# Review of a minibinder against RuvA

The binder covered a surface of RuvA, a subunit of the Holliday junction branch migration complex, where proline-bearing loops, helices and strands formed a largely nonpolar patch with a few charged residues. The third and fourth helices of the 73-residue minibinder made most of the contacts.

Target sequence: MIGRLQGILLEKQPPEILLNVQGVGYELLLPMTSFYDLPEIGQETTLFTHLVVREDAHLLFGFAQKTDRTLFRELIKTNGVGPKLALAILSAMSVEQFAYAIEREELSKLTKIPGVGKKTAERLLVELKGKFKGVKQSDFFVESTHIPLSPSIESHSESSSDEAISALIALGYKPVEAEKMVKRVAKPELTSEQVIREALKVAL

Starting design: MYERLFREFFRALERDREEAKRVMRRIIRELAKEGNYALYYGAWMILYGLRKGESREEIRREARELREAIRRA

Here is the predicted structure of the unmutated complex.
Amino acid sequence: MIGRLQGILLEKQPPEILLNVQGVGYELLLPMTSFYDLPEIGQETTLFTHLVVREDAHLLFGFAQKTDRTLFRELIKTNGVGPKLALAILSAMSVEQFAYAIEREELSKLTKIPGVGKKTAERLLVELKGKFKGVKQSDFFVESTHIPLSPSIESHSESSSDEAISALIALGYKPVEAEKMVKRVAKPELTSEQVIREALKVAL
Amino acid sequence: MYERLFREFFRALERDREEAKRVMRRIIRELAKEGNYALYYGAWMILYGLRKGESREEIRREARELREAIRRA
Repeated sequence: MIGRLQGILLEKQPPEILLNVQGVGYELLLPMTSFYDLPEIGQETTLFTHLVVREDAHLLFGFAQKTDRTLFRELIKTNGVGPKLALAILSAMSVEQFAYAIEREELSKLTKIPGVGKKTAERLLVELKGKFKGVKQSDFFVESTHIPLSPSIESHSESSSDEAISALIALGYKPVEAEKMVKRVAKPELTSEQVIREALKVAL
Repeated sequence: MYERLFREFFRALERDREEAKRVMRRIIRELAKEGNYALYYGAWMILYGLRKGESREEIRREARELREAIRRA
């Protein structure tokens, strides 16, 4: 089993990338949420991988985070959920958002995903309810201003993100919401204005 | 607009796979404006399947599912 690849990013065209590992070009399929963590073309990256072998295809799936791959592996165990649908789910929401939707039995959020009908959504609820045992409540976004959004705020080093957060607060967003919005879209190469634009696009 | 684009897509799928790819790229461009990443990714997965030679029946099924998801959004 290929569990991890580290190499130079040569091409990215959703849902696919080409990764050069010591002269071998690997084609990987990624969820959209992992695409946001990719560097620019020509730079090195590391992906956690899952190989699916079929009679007519060898498919290599890649994930920026191990937790994404863990959820992918659990999703494909569900009857009616193949790799394509699992990628669609991971493209629609984070692991934390998905866990919250399952525990709250939010069927309507699941059925908005292409290929997830009522029967599939109900199977996901039955199969996965209780599988997120031990997930901390602090991993969920809460609208209260008294609950920390993230315990790892000390890793801050980006001034364009701070400017974007301040601008969103000035537009009427709560500080916790503004930080979450910027964190979702911030990249090292983006200006504060670009970060603001992308954050508002997500919120709308 | 999406209903018209999907009618064009299904017509093209029966006649010319390259035309079907072009129509799906138009759907992708429109979905990119809306910020619903599951729909956008779904459209990209259909285009990927067209490139990889998936059967007409499978592509048709996936496109119907995407259209229905767009209607619900």

All structures and changes in binding described here were predicted, and none was measured. Each trial was compared with the working design, the best variant up to that point.

Trial 1. Tyr41Arg/Met45Arg changed two helix 3 residues. Tyr41 had contacted target Pro15, Pro31, Met32, Leu87 and Ser91 and hydrogen-bonded to the Leu30 backbone, while Met45 had touched target Pro15 and Lys84. The pair ranked worse. No reliable pose emerged; positive charges probably suited this nonpolar patch beside a lysine poorly.

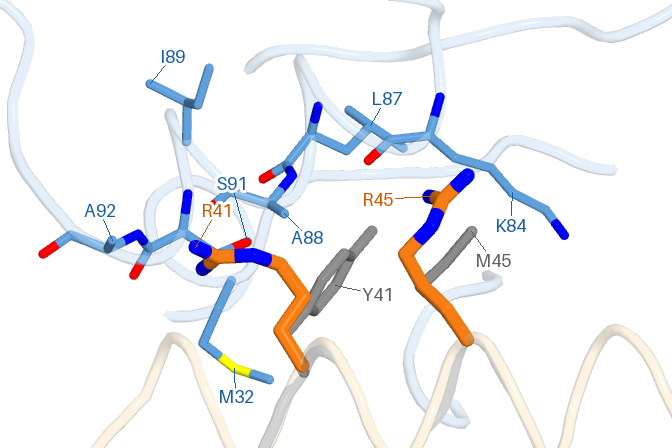
Tyr41Arg/Met45Arg overlaid on the earlier pose, with old side chains gray, new ones orange and target residues, including Met32, Lys84 and Leu87, blue. The close-ups each come from a single predicted structure, whose polar contacts are dashed; the text follows the consensus of the predictions, so the two can differ.

Trial 2. Tyr41Ile alone replaced the ring lying among target Pro31, Met32 and Leu87. The predicted effect was strongly negative. The binder could not be placed with confidence, perhaps because short, branched isoleucine offered neither a flat face nor a hydrogen bond to target Leu30.

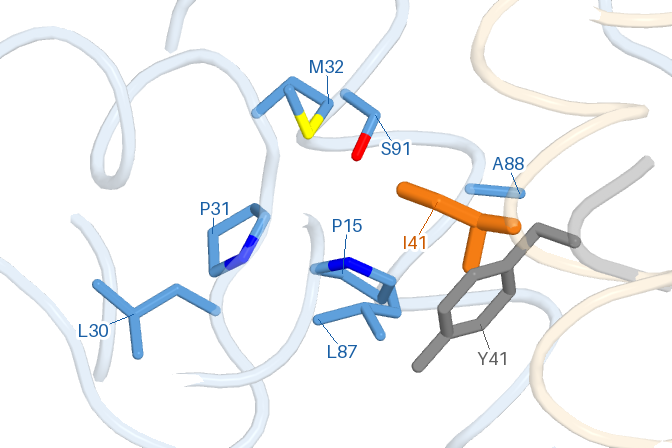
Tyr41Ile with target Leu30, Pro31, Met32 and Leu87.

Trial 3. Glu65Lys reversed the charge of a helix 4 residue resting against target Gly115. It ranked worse, and the pose was uncertain. That contact did not explain the result, though lysines flanking this target loop may have repelled the new charge.

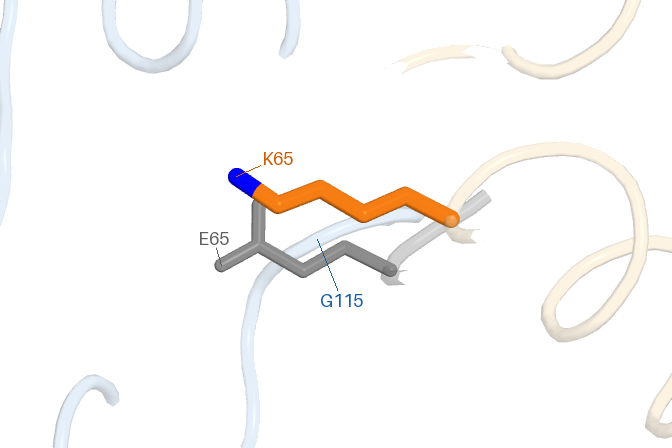
Glu65Lys with target Gly115.

Trial 4. Tyr37Pro, at the start of helix 3, removed a ring that had lain against target Met32 and Tyr36. The variant ranked better and became the working design. Pro37 contacted target Leu171, and binder Tyr41 gained target Ala88. Proline often suits the first turn of a helix and may have steadied this one.

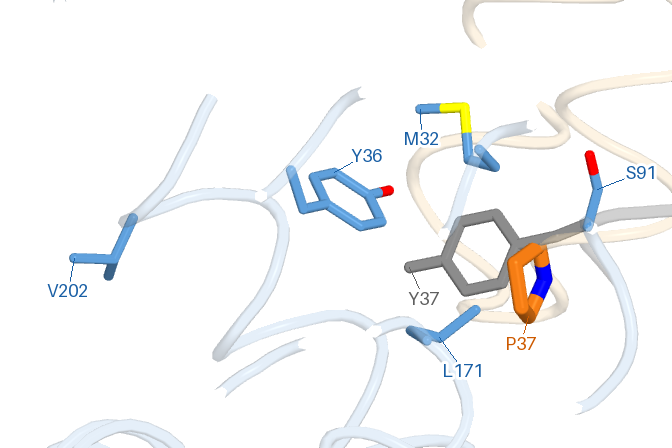
Tyr37Pro with target Met32, Tyr36 and Leu171.

Trial 5. Tyr48Trp enlarged a helix 3 ring that had covered target Pro15, Glu16 and Leu29. The predicted effect was large and positive, and the mutation was carried forward. Trp48 kept those contacts, reached target Leu59 and Lys84, and hydrogen-bonded to Glu16. The indole probably covered more of the strand surface while offering its NH to the carboxylate.

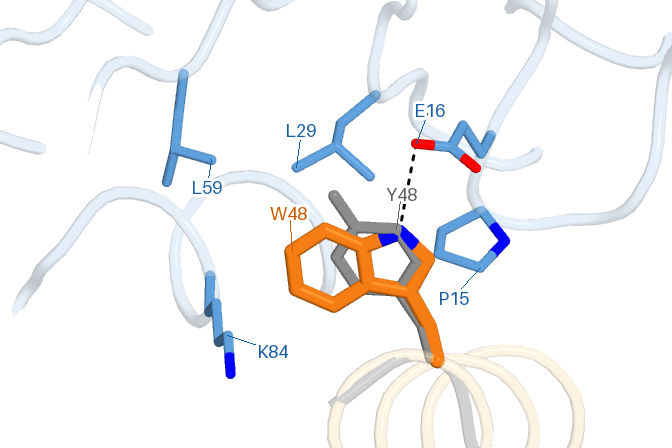
Tyr48Trp with target Pro15, Glu16, Leu29 and Leu59.

Trial 6. Ala38Phe put a ring where a helix 3 methyl group had met target Ala92. This ranked far worse. No dependable pose was found, and the likely cause was too little room between the helices.

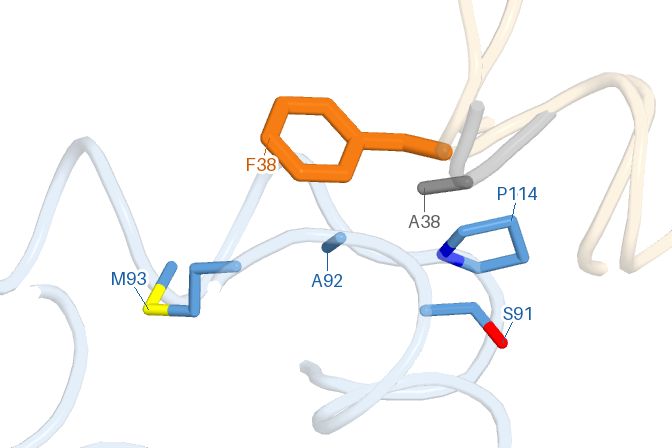
Ala38Phe overlaid on the earlier pose, with target Ser91, Ala92 and Met93.

Trial 7. Ala69Phe enlarged a helix 4 residue touching target Pro114. A strongly negative effect was predicted. Phe69 contacted target Lys112, Ile113 and Pro114, but the binder shifted. Its Ala38 gained target Pro114, while Tyr40, Glu65 and Arg72 lost target Met32, Gly115 and Thr111, respectively. The ring apparently levered the binder out of position.

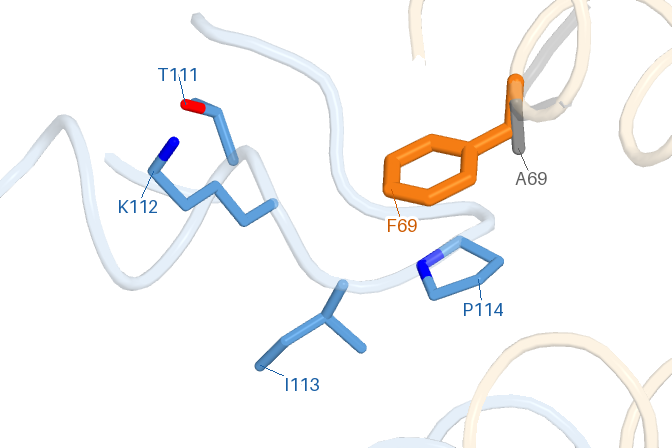
Ala69Phe with target Lys112, Ile113 and Pro114, the old binder overlaid on the new pose.

Trial 8. Glu62Arg changed the helix 4 residue that had formed a salt bridge with target Lys84. The variant ranked far worse. Arg62 sat close to the same lysine, so attraction had probably turned into repulsion.

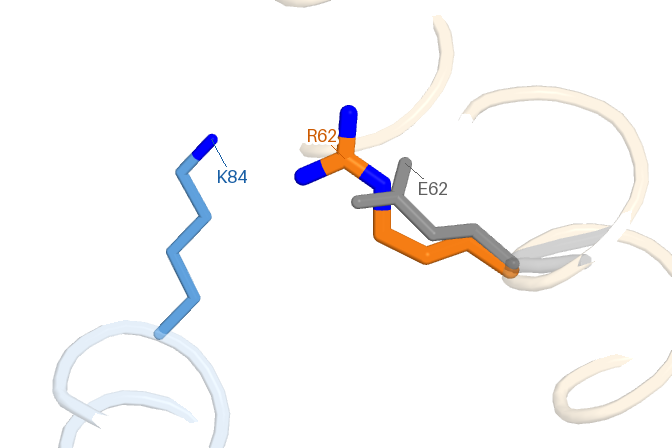
Glu62Arg with target Lys84, the old binder overlaid on the new pose.

Trial 9. Trp44Met exchanged a helix 3 ring lying on target Pro14 for a flexible chain. The ranking was about the same, and Trp44 stayed. Met44 touched target Pro14 and Met32, and binder Ala38 gained target Ile113. Covering this proline did not seem to require an indole.

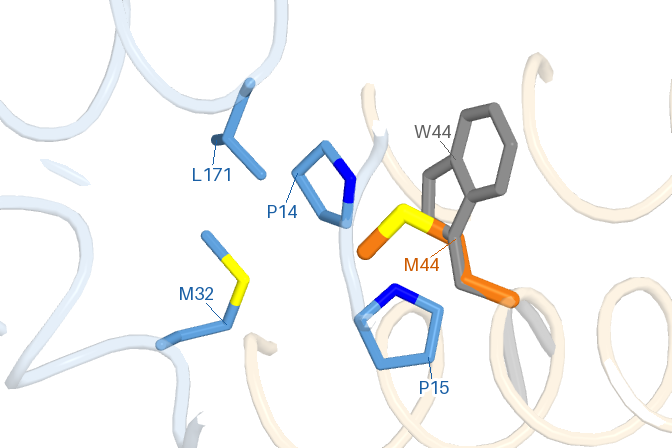
Trp44Met with target Pro14 and Met32, the old binder overlaid on the new pose.

Trial 10. Pro37Asp replaced a proline that by then only grazed target Met32, Tyr36 and Ser91. The predicted effect was neutral, so proline remained. Asp37 contacted target Met32 and Tyr36 and hydrogen-bonded to the latter. Aspartate also suits the start of a helix, which may have mattered more than any particular contact.

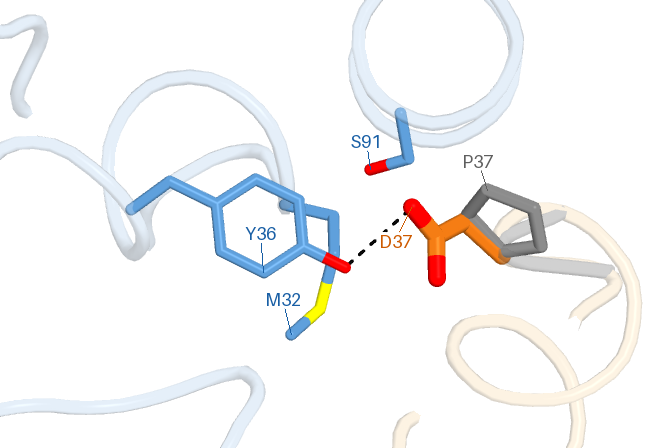
Pro37Asp with target Met32, Tyr36 and Ser91.

Trial 11. Trp44Gln/Trp48Tyr replaced one tryptophan on target Pro14 and another spanning target Pro15, Glu16, Leu29, Leu59 and Lys84. The pair ranked about level with the working design and was not kept. Gln44 still touched Pro14, now joined by binder Tyr40, while Tyr48 lost Leu59, Lys84 and the hydrogen bond to Glu16. Given trial 5, glutamine may have offset a loss at position 48, but it was never tested alone.

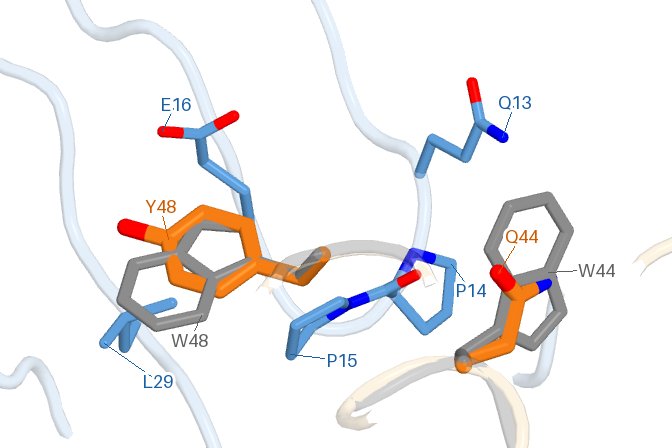
Trp44Gln/Trp48Tyr with target Pro14, Glu16 and Leu29, the old binder overlaid on the new pose.

Trial 12. Trp44Tyr/Trp48Glu altered the same two residues over target Pro14, Glu16 and their neighbors. The predicted effect was large and negative, with no trustworthy pose. Swapping a ring for an acid beside Glu16 was a plausible cause, although the two mutations were not separated.

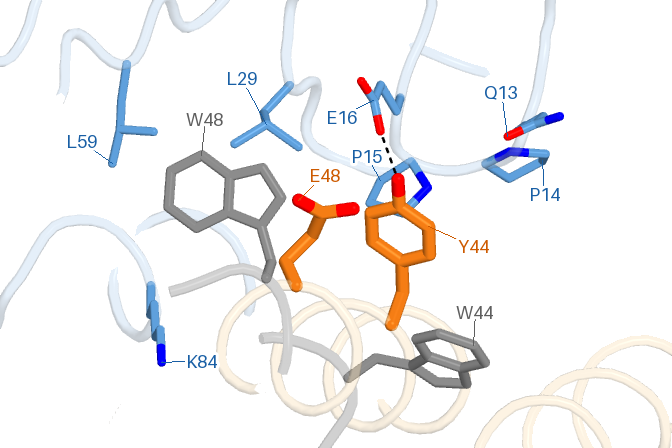
Trp44Tyr/Trp48Glu with target Pro14, Glu16, Leu29 and Leu59.

Trial 13. Leu39His/Tyr41Gln changed a helix 3 leucine on target Pro114 and the tyrosine bonded to target Leu30. Together they ranked far worse. His39 kept Pro114 and hydrogen-bonded to the target Lys112 backbone. Gln41 bonded to target Ser91 and the Met32 backbone but lost Pro15 and Leu30. The new polar contacts may not have repaid the cost of burying polar groups, and either mutation could have been responsible.

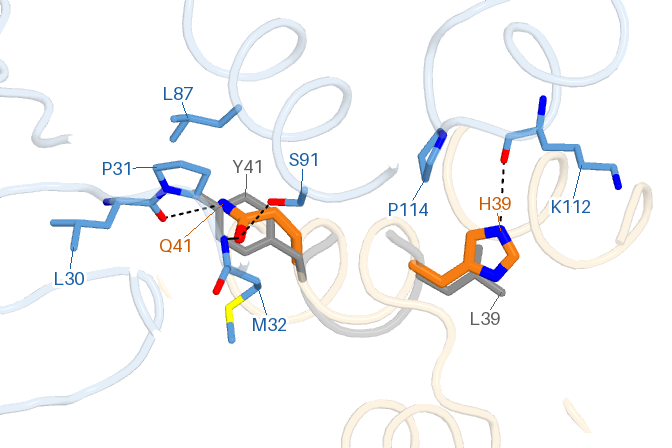
Leu39His/Tyr41Gln with target Met32, Ser91, Lys112 and Pro114.

Trial 14. Tyr41His/Ala73Gln changed the ring between target Leu30 and Leu87, along with the binder's C-terminal residue, which had no stable contact. The predicted effect was positive, and both mutations entered the working design. His41 kept the Leu30 backbone hydrogen bond and most of the packing, while Gln73 only brushed target Lys112. Binder Pro37 gained target Met32, and binder Lys52 lost its salt bridge to target Glu16. A smaller hydrogen-bonding ring may have fitted better, but neither mutation was isolated.

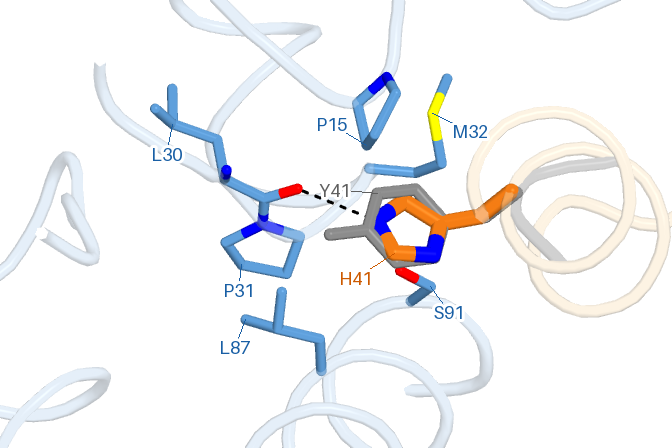
Tyr41His with target Leu30, Met32 and Leu87, the old binder overlaid on the new pose.

Trial 15. Ala32Glu added a charge on helix 2, at a position with no lasting target contact. The ranking was essentially unchanged, and alanine was retained. Glu32 did not engage the target either and presumably faced solvent.

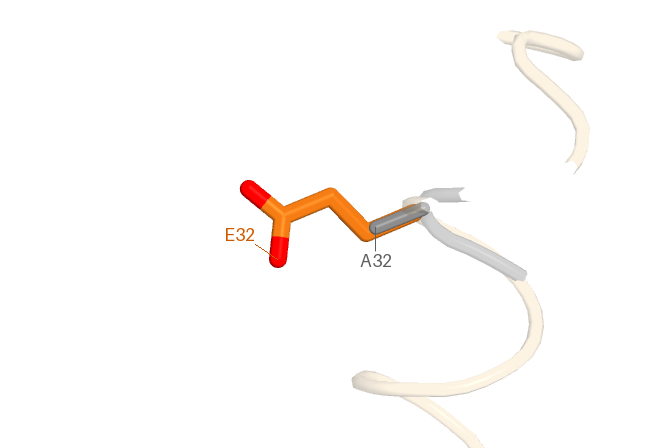
Ala32Glu, with no target residue near enough to draw.

Trial 16. Ala38Tyr enlarged the residue tucked against target Ser91 and Ala92. It ranked far worse. Tyr38 reached target Ala92, Met93, Lys112 and Ile113 in a shifted pose. Binder Pro37 and Tyr40 left target Met32, and His41 traded its hydrogen bond to target Leu30 for one to Ser91. As with phenylalanine, bulk seemed to be the problem, despite contacts gained with target Ala88 and Glu16.

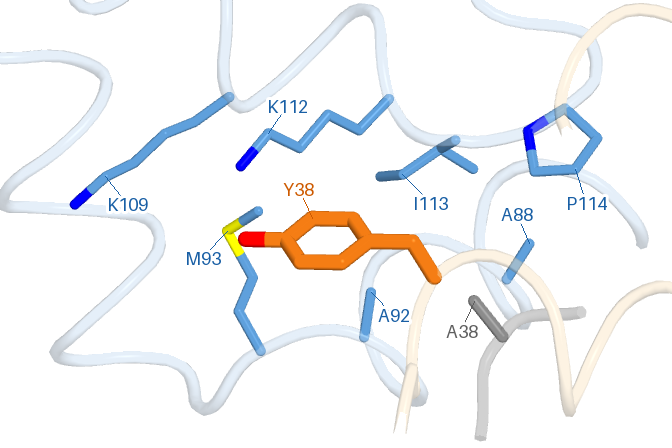
Ala38Tyr with target Ala92, Met93, Lys112 and Ile113.

Trial 17. Asn36Ile changed the binder loop residue just before helix 3, which had no persistent target contact. The predicted effect was strongly negative. Ile36 also made no such contact, yet the pose moved. Binder Pro37 and Trp44 lost target Met32 and Gln13, while His41 and Lys52 gained polar contacts with target Ser91 and Glu16. Asparagine may have capped the helix, which isoleucine's side chain cannot do.

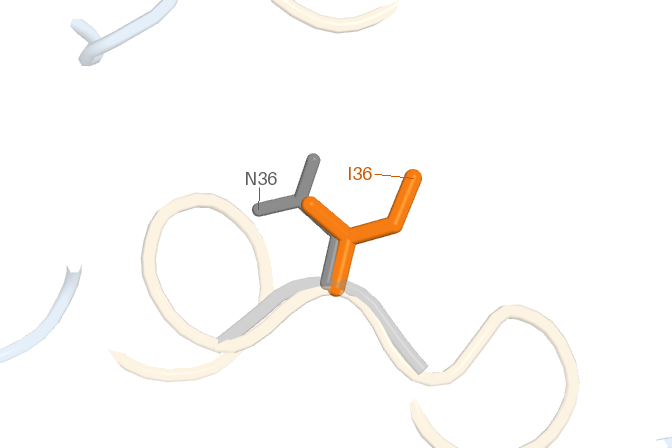
Asn36Ile, the old binder overlaid on the new pose, with no target residue near enough to draw.

The best design came from trial 14. It carried Tyr37Pro/Tyr41His/Tyr48Trp/Ala73Gln, ranked far better than the start and had a confidently predicted interface.

Final design: MYERLFREFFRALERDREEAKRVMRRIIRELAKEGNPALYHGAWMILWGLRKGESREEIRREARELREAIRRQ

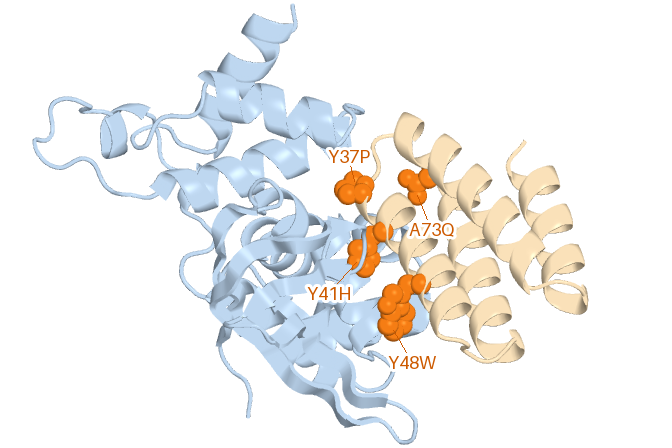
The whole final complex, with the target pale blue, the binder pale orange and side chains differing from the start as orange spheres.

Against this target, the predictions favored an interface carried by two rings on binder helix 3. Position 41 did best with histidine or tyrosine, each able to pack among target Pro15, Pro31, Met32 and Leu87 while hydrogen-bonding to the Leu30 backbone. Position 48 favored tryptophan over target Glu16, Leu29 and Leu59, although tyrosine matched it when paired with Gln44. Elsewhere on the binder, the predictions favored glutamate at 62, facing target Lys84, and at 65, alanine at 38 and 69, and a helix start of Asn36 followed by proline or aspartate. Binder positions 32 and 44 tolerated change. The changes to avoid were bulky rings at 38 or 69, positive charge at 62 or 65, isoleucine at 36, and loss of the ring at 41 or, less certainly, at 48.